# Editing a nanobody against a bacterial HMA domain-containing protein

Target, a bacterial HMA domain-containing protein: MVKKVFLIKDMHCTACVMRVEGIEDDLPGIKHISASYQKQQMSVEYDENQVSEAQIISAVARLGYHVEMN

Starting nanobody, numbered sequentially like the target: QVQLQESGGGLVQAGGSLRLSCAASGRTLDNYVVGWFRQAPGKEREFVATVIWSYGVTVYADFVKGRFTLSRDNAKNMVYLQMNSLKPEDTAVYYCGAADERSANLRSTAGYYWGQGTQVTVSS

The predicted pose of the binder on its target:
Amino acid sequence: MVKKVFLIKDMHCTACVMRVEGIEDDLPGIKHISASYQKQQMSVEYDENQVSEAQIISAVARLGYHVEMN
Amino acid sequence: QVQLQESGGGLVQAGGSLRLSCAASGRTLDNYVVGWFRQAPGKEREFVATVIWSYGVTVYADFVKGRFTLSRDNAKNMVYLQMNSLKPEDTAVYYCGAADERSANLRSTAGYYWGQGTQVTVSS
């Protein structure tokens, strides 16, 4: 079980948050997801045996948002 | 099966530059993480830089940020590593790696298929 915070600077509104949180529907293994456009962050708790970090980043990218990698 | 062939290694003086190339074939890379790893004698293979192929999202190891740049050419199925400001501690065999994004770790060796490697030697 891994908990990770992802920075998404192009998330600017409540609708953006709802779309991003919606990746949970496509990725079995996400236990908790919470996004904030005020913080420009997405917090994800997931089972690393069921879903990978790469899949989470790809799902966000597929919606047209960019995860900032540090 | 994805097949990987590295090239571009060689001997270079400290402060010099090299550009590594990796040709990928055998299948599309749309759901792959692709990148570069290295292995010095007596050490474990370590992450250098990887990219989520479809979206171009790139990560770098802390020790190489600012000196190395990963790029890709979608049309040619090529991934490159531009290596600048080389140091003797960069001496290693450099491997191109590819992994299905479902099993890949972006920052470790888990889940990767490997090429044969290309030797980079940086002299002082």

These effects are computational: structures and outcomes alike come from prediction, not from an assay.

## Mutant 1

Q: Is the nanobody predicted to bind better, worse or the same with valine 33 to tyrosine and leucine 106 to isoleucine?

A: Better, so this becomes the running best. In CDR1, Val33 only grazes the target's helical Ala54, whereas the longer Tyr33 packs against it and hydrogen-bonds to its backbone. In CDR3, Ile106 trades packing on the target's Glu53 and Ala54 for a backbone hydrogen bond to Glu53. The binder also shifts, bringing its Phe47 onto the target's Met69. Either edit could be responsible.

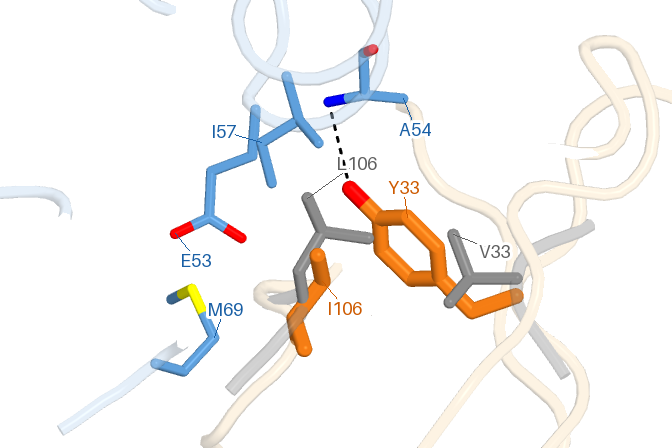
Valine 33 to tyrosine and leucine 106 to isoleucine near target Glu53, Ala54, Ile57 and Met69, with old side chains gray, new ones orange and target residues blue. Dashes in these pictures mark polar contacts in a single prediction; the text goes by what most predictions agree on, which may be fewer bonds.

## Mutant 2

Q: Would you expect asparagine 105 to arginine and alanine 110 to glutamate, both in CDR3, to help engage the target?

A: No, they should hinder engagement. Asn105 hydrogen-bonds to the target's Lys4 and packs on Glu53. Arg105 loses both contacts and puts a positive charge beside that lysine, which probably repels it. Position 110 makes no lasting contact either way.

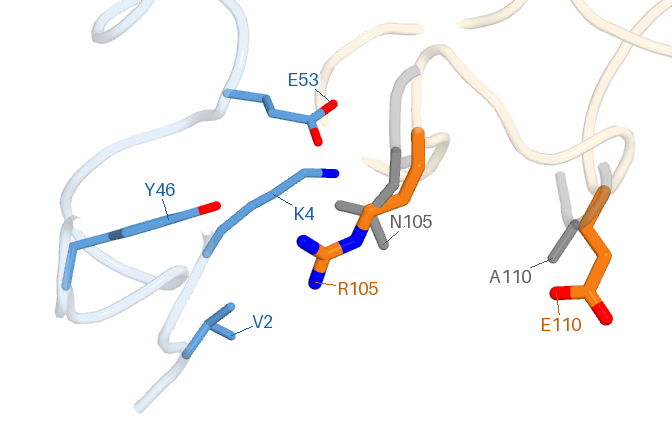
Asparagine 105 to arginine and alanine 110 to glutamate, with target Lys4 and Glu53.

## Mutant 3

Q: What do serine 54 to lysine, valine 57 to isoleucine, glutamate 101 to serine and asparagine 105 to aspartate do to the complex's predicted strength?

A: They weaken it greatly, leaving no reliable pose. Binder Ser54 has no steady contact to lose, but Val57 normally rests on the target's Ser58 and Ala61, Glu101 on Ala54, and Asn105 on Glu53 beside Lys4. No single edit can be blamed.

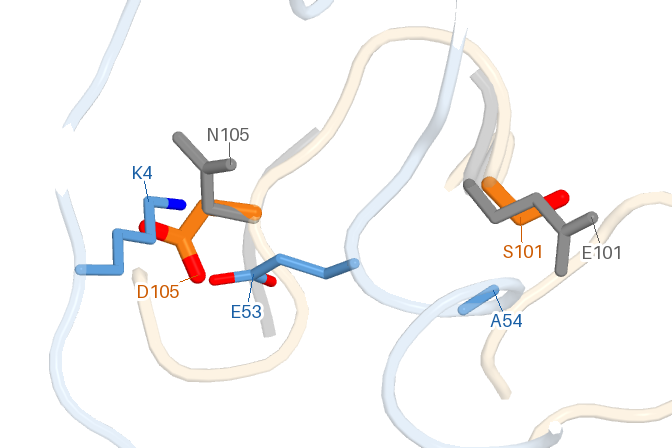
Asparagine 105 to aspartate and glutamate 101 to serine, overlaid on the earlier pose near target Lys4, Glu53 and Ala54.

## Mutant 4

Q: Going by the prediction, is tyrosine 55 to leucine something I'd regret ordering?

A: Probably; binding gets far worse. Tyr55, in CDR2, lies against the target's Ser58, and with leucine the binder cannot be placed with confidence. A broad, flat ring may cover this stretch of helix better than a smaller, branched side chain.

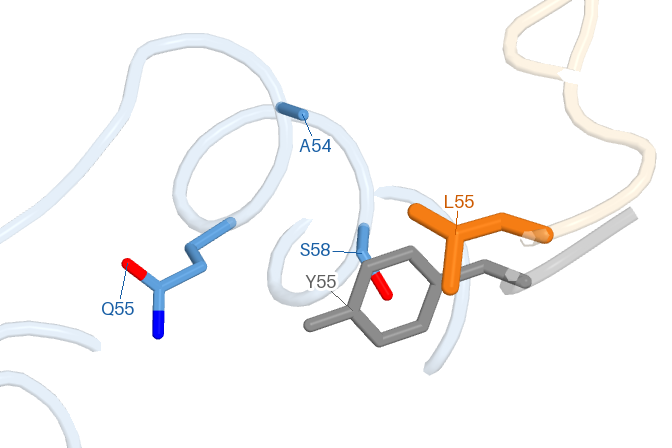
Tyrosine 55 to leucine beside target Ala54, Gln55 and Ser58.

## Mutant 5

Q: Could arginine 107 to tyrosine, in CDR3, boost predicted binding?

A: No, it likely reduces binding sharply. Arg107 packs on the target's Met69 and hydrogen-bonds to the backbone of Asn70, while tyrosine keeps only the Met69 contact. Binder Val59 also leaves Met69, and Tyr33 moves its hydrogen bond from Ala54 to Glu53. A rigid ring may fit this terminal loop less well than a flexible chain.

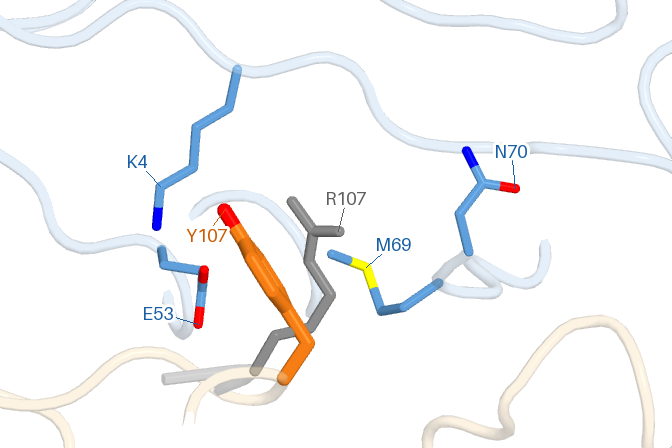
Arginine 107 to tyrosine near target Met69 and Asn70.

## Mutant 6

Q: If you tried tyrosine 55 to arginine, glutamate 101 to aspartate, isoleucine 106 to phenylalanine and arginine 107 to asparagine, what would you anticipate?

A: A steep predicted decline, with no trustworthy pose. The replaced residues touch the target's Ser58, Ala54, Glu53 and Met69–Asn70 respectively. Two of these positions have already proved sensitive, but the four effects cannot be separated.

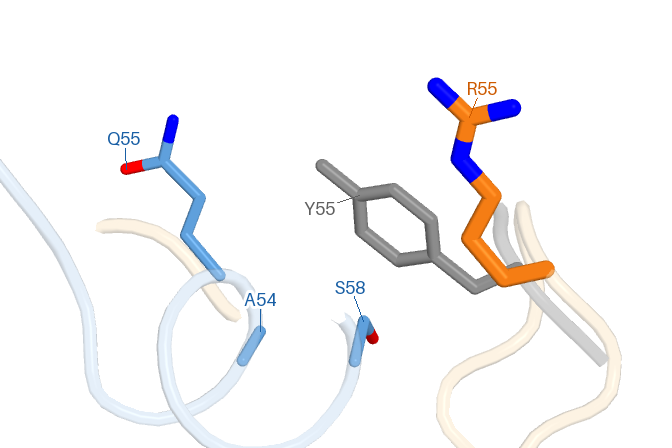
Tyrosine 55 to arginine, overlaid on the earlier pose near target Ala54, Gln55 and Ser58.

## Mutant 7

Q: With valine 59 to leucine and asparagine 105 to tyrosine, is predicted binding better, worse or the same as the running best?

A: Far worse. Val59, in CDR2, touches both Ile57 and Met69 on the target, while leucine keeps only Met69. Tyr105 still packs on the target's Glu53 but gives up the hydrogen bond to Lys4. Both side chains grow yet lose a partner, so either may fit poorly.

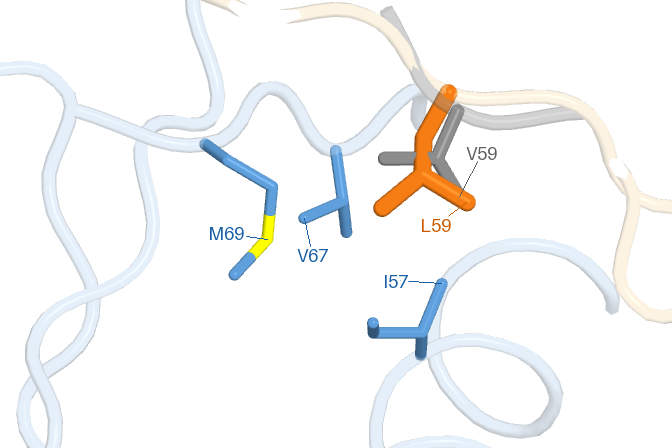
Valine 59 to leucine beside target Ile57, Val67 and Met69.

## Mutant 8

Q: Would you expect tyrosine 33 to tryptophan, isoleucine 52 to threonine, tyrosine 55 to tryptophan and arginine 107 to serine to help?

A: No, they should badly hinder engagement, and no dependable pose emerges. Ile52, in CDR2, covers the target's Ala54 and Ile57, a nonpolar patch that threonine may suit less. The tryptophans could crowd the helix, and serine may be too short to reach the target's Met69. Any of these could contribute.

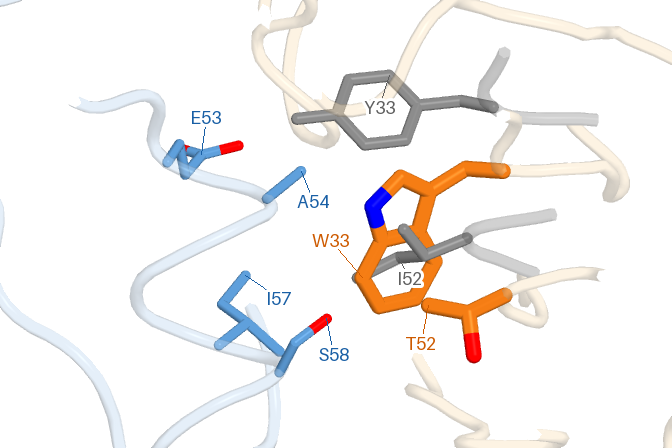
Tyrosine 33 to tryptophan and isoleucine 52 to threonine near target Glu53, Ala54, Ile57 and Ser58.

## Mutant 9

Q: What does valine 57 to leucine, in CDR2, do to the modelled strength of the complex?

A: It weakens it. Leucine keeps valine's contacts with the target's Ser58 and Ala61 and adds Ile57, while binder Tyr33 gains a hydrogen bond to Glu53. These contacts do not explain the decline: touching more of the target need not mean fitting better.

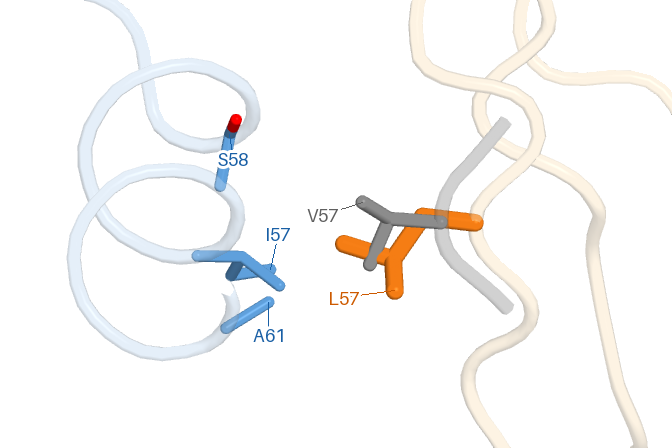
Valine 57 to leucine against target Ile57, Ser58 and Ala61.

## Mutant 10

Q: Is arginine 107 to methionine an order the prediction would make me regret?

A: No, it improves predicted binding and joins the running best. Methionine gives up the hydrogen bond to the target's Asn70 backbone but packs on both Met69 and Asn70, and the binder's framework Asp62 now touches Asn70 too. That bond is therefore dispensable. Alongside mutant 5, this suggests the site prefers a flexible, nonpolar chain.

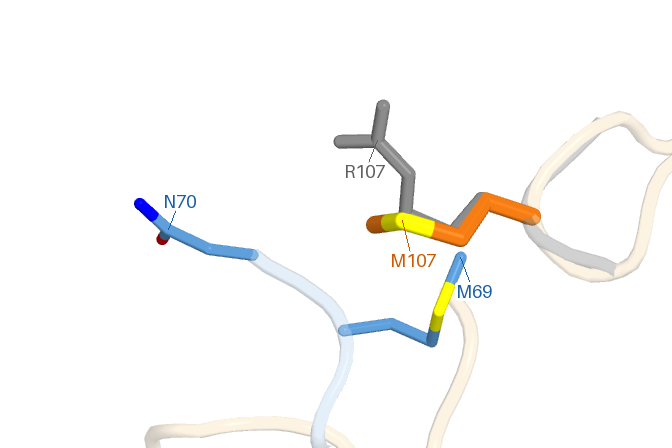
Arginine 107 to methionine beside target Met69 and Asn70.

## Mutant 11

Q: Could alanine 110 to glutamate alone boost predicted binding?

A: No, binding likely stays level, and the edit is not kept. Neither side chain makes steady contact with the target. This points to Arg105 as the likelier cause of mutant 2's decline.

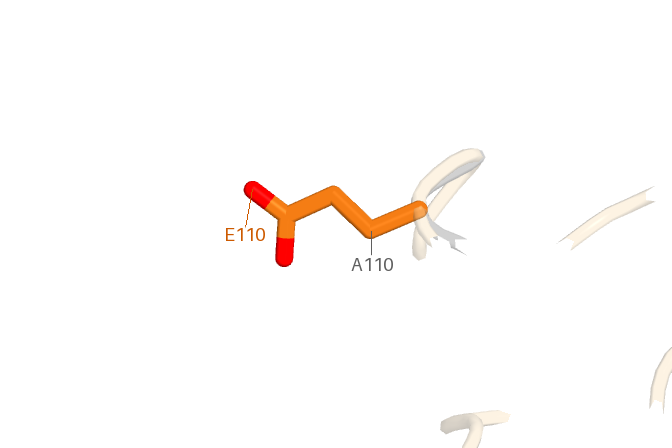
Alanine 110 to glutamate, with no target residue close enough to draw.

## Mutant 12

Q: What would you anticipate from tyrosine 33 to phenylalanine, tyrosine 55 to threonine, glutamate 101 to leucine and asparagine 105 to glutamate?

A: A predicted decline. Phe33 still packs on the target's Ala54 but lacks the hydroxyl that bonds to its backbone. Thr55 only brushes Ser58, and binder Val57 loses that partner. Leu101 keeps the Ala54 contact, and Glu105 forms a salt bridge with the target's Lys4, but the losses apparently outweigh it.

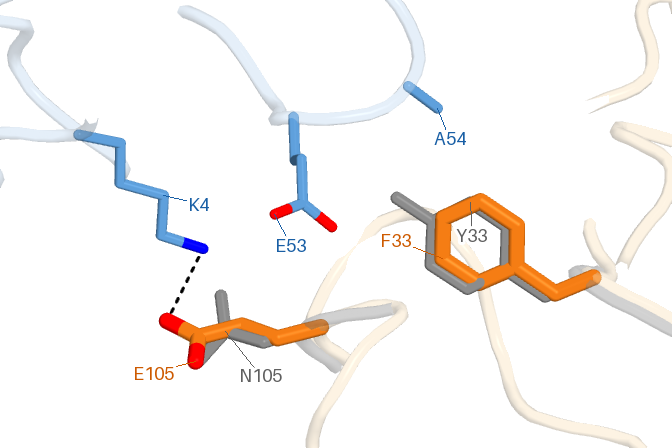
Asparagine 105 to glutamate and tyrosine 33 to phenylalanine near target Lys4, Glu53 and Ala54.

## Mutant 13

Q: Is predicted binding better, worse or the same with tyrosine 33 to isoleucine, isoleucine 106 to phenylalanine, methionine 107 to arginine and threonine 109 to serine?

A: Far worse. Ile33 cannot hydrogen-bond to the target's Ala54. Phe106 touches more of the helix but loses its backbone bond to Glu53, and Arg107 hardly reaches Met69. Position 109 stays out of contact. The binder shifts, pulling its Phe47 off Met69, perhaps because the bulky Phe106 wedges into the interface.

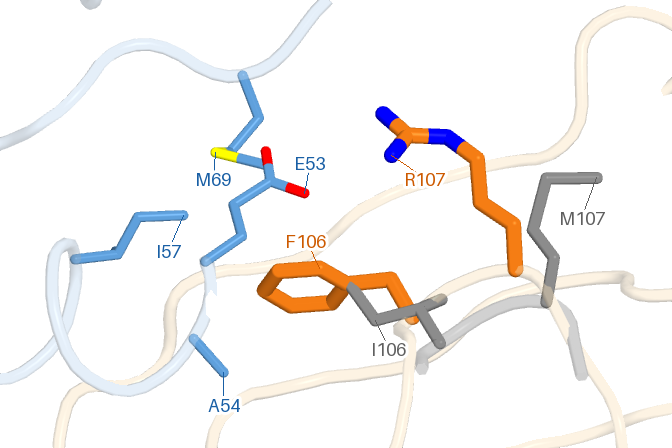
Isoleucine 106 to phenylalanine and methionine 107 to arginine near target Glu53, Ala54, Ile57 and Met69, with the old binder overlaid on the new pose.

## Mutant 14

Q: Would you expect tyrosine 55 to leucine, glutamate 101 to leucine, alanine 104 to histidine and asparagine 105 to histidine to help?

A: No, they should hinder engagement. Leu55 only skims the target's Ser58, and His105 replaces the Lys4 hydrogen bond with glancing contacts. Those losses are plausible causes, since Leu101 still packs on Ala54 and His104, like alanine, just grazes Glu53.

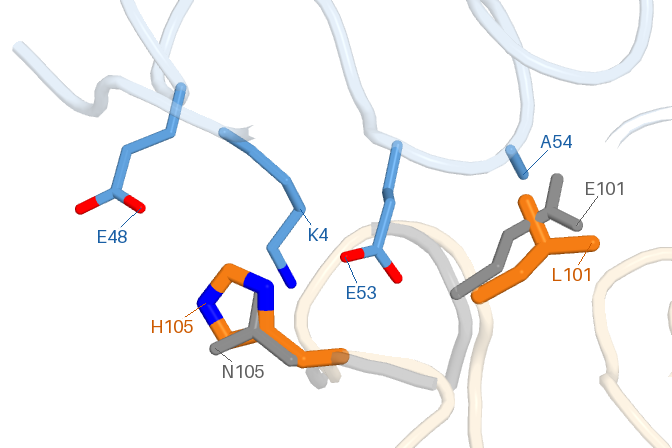
Asparagine 105 to histidine and glutamate 101 to leucine near target Lys4, Glu48, Glu53 and Ala54.

## Mutant 15

Q: What do aspartate 30 to serine, isoleucine 52 to leucine, asparagine 105 to aspartate and glycine 111 to asparagine do to the complex's predicted strength?

A: They strengthen it, and all four enter the running best. Asp105 turns the hydrogen bond with the target's Lys4 into a salt bridge, despite the like charge of nearby Glu53. Leu52 still covers Ala54 and Ile57, and positions 30 and 111 make no steady contact. Binder Tyr55 gains Ala54 and Ile106 packs on Glu53, though Val57 leaves Ser58. The salt bridge is a plausible contributor, but no mutant isolates it, and Asp105 does not rescue mutant 3.

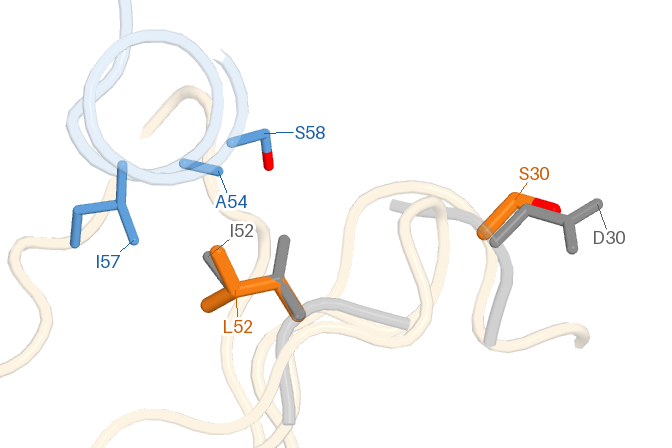
Isoleucine 52 to leucine and aspartate 30 to serine, with target Ala54, Ile57 and Ser58.

## Mutant 16

Q: Would I regret ordering leucine 52 to aspartate, tyrosine 55 to arginine, valine 57 to phenylalanine and aspartate 105 to isoleucine?

A: Probably; predicted binding gets far worse, with no credible pose. Asp52 would put a charge on the target's nonpolar Ala54 and Ile57, and Ile105 cannot pair with Lys4. The ring over Ser58 also disappears, and Phe57 may crowd Ala61. The blame cannot be divided.

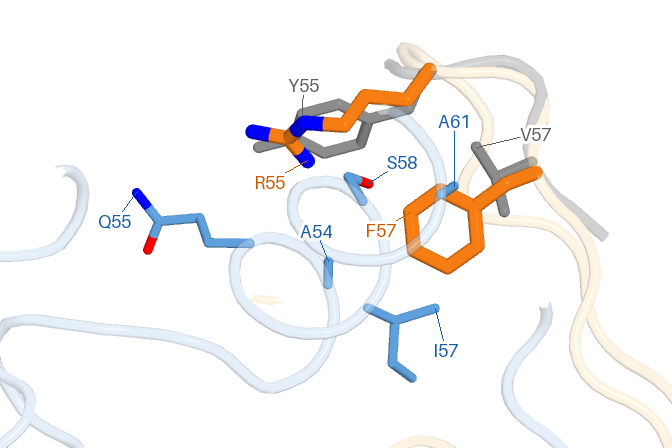
Tyrosine 55 to arginine and valine 57 to phenylalanine, overlaid on the earlier pose near target Ala54, Ile57, Ser58 and Ala61.

## Mutant 17

Q: Could leucine 52 to methionine and isoleucine 106 to lysine boost predicted binding?

A: No, they likely reduce it greatly, and the pose becomes uncertain. Ile106 packs on the target's Glu53 and Met69, so lysine might bury a charge there, near Lys4. Methionine stays nonpolar but could fit Ala54 and Ile57 differently, so it cannot be cleared.

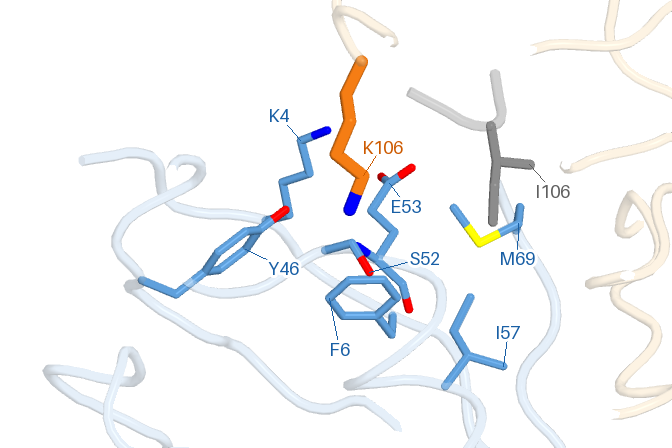
Isoleucine 106 to lysine, overlaid on the earlier pose near target Lys4, Glu53, Ile57 and Met69.

## What this target wants

The best design overall is mutant 15, which also carries the edits of mutants 1 and 10. It is predicted to bind far better than the start, with a confidently modelled interface.

Final design: QVQLQESGGGLVQAGGSLRLSCAASGRTLSNYYVGWFRQAPGKEREFVATVLWSYGVTVYADFVKGRFTLSRDNAKNMVYLQMNSLKPEDTAVYYCGAADERSADIMSTANYYWGQGTQVTVSS

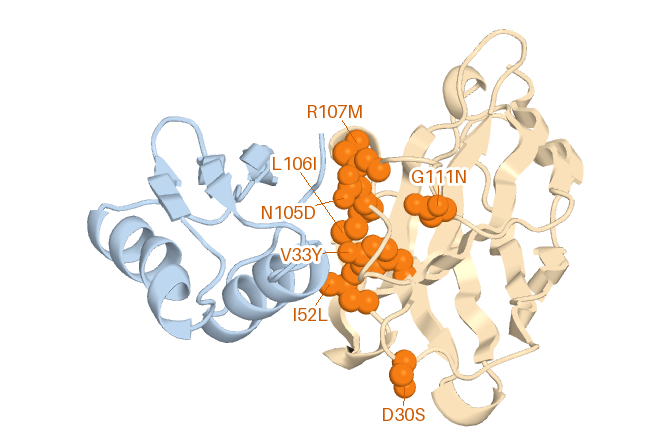
The final complex, with the target pale blue, the binder pale orange and side chains that differ from the start as orange spheres.

Against the target's helix from Glu53 to Ala61, the predictions favor binder Tyr33 for its hydrogen bond to Ala54, Tyr55 for its ring over Ser58, a branched nonpolar residue at 52 and a compact valine at 57.

Around the target's Met69, they favor nonpolar packing from binder Phe47, Val59, Ile106 and the flexible Met107. Framework Tyr60 and Asp62, never edited, add backbone hydrogen bonds to Met69, and Asp62 forms a salt bridge with the target's Lys9. Beside the target's Lys4, they favor a short polar partner at binder position 105, aspartate in the best design.

The clearest things to avoid are leucine at binder positions 55 and 57 and tyrosine at 107, each unfavorable alone. Combined edits also caution against positive charge at 105, charge at 52 or 106, and extra bulk at 59 or 106.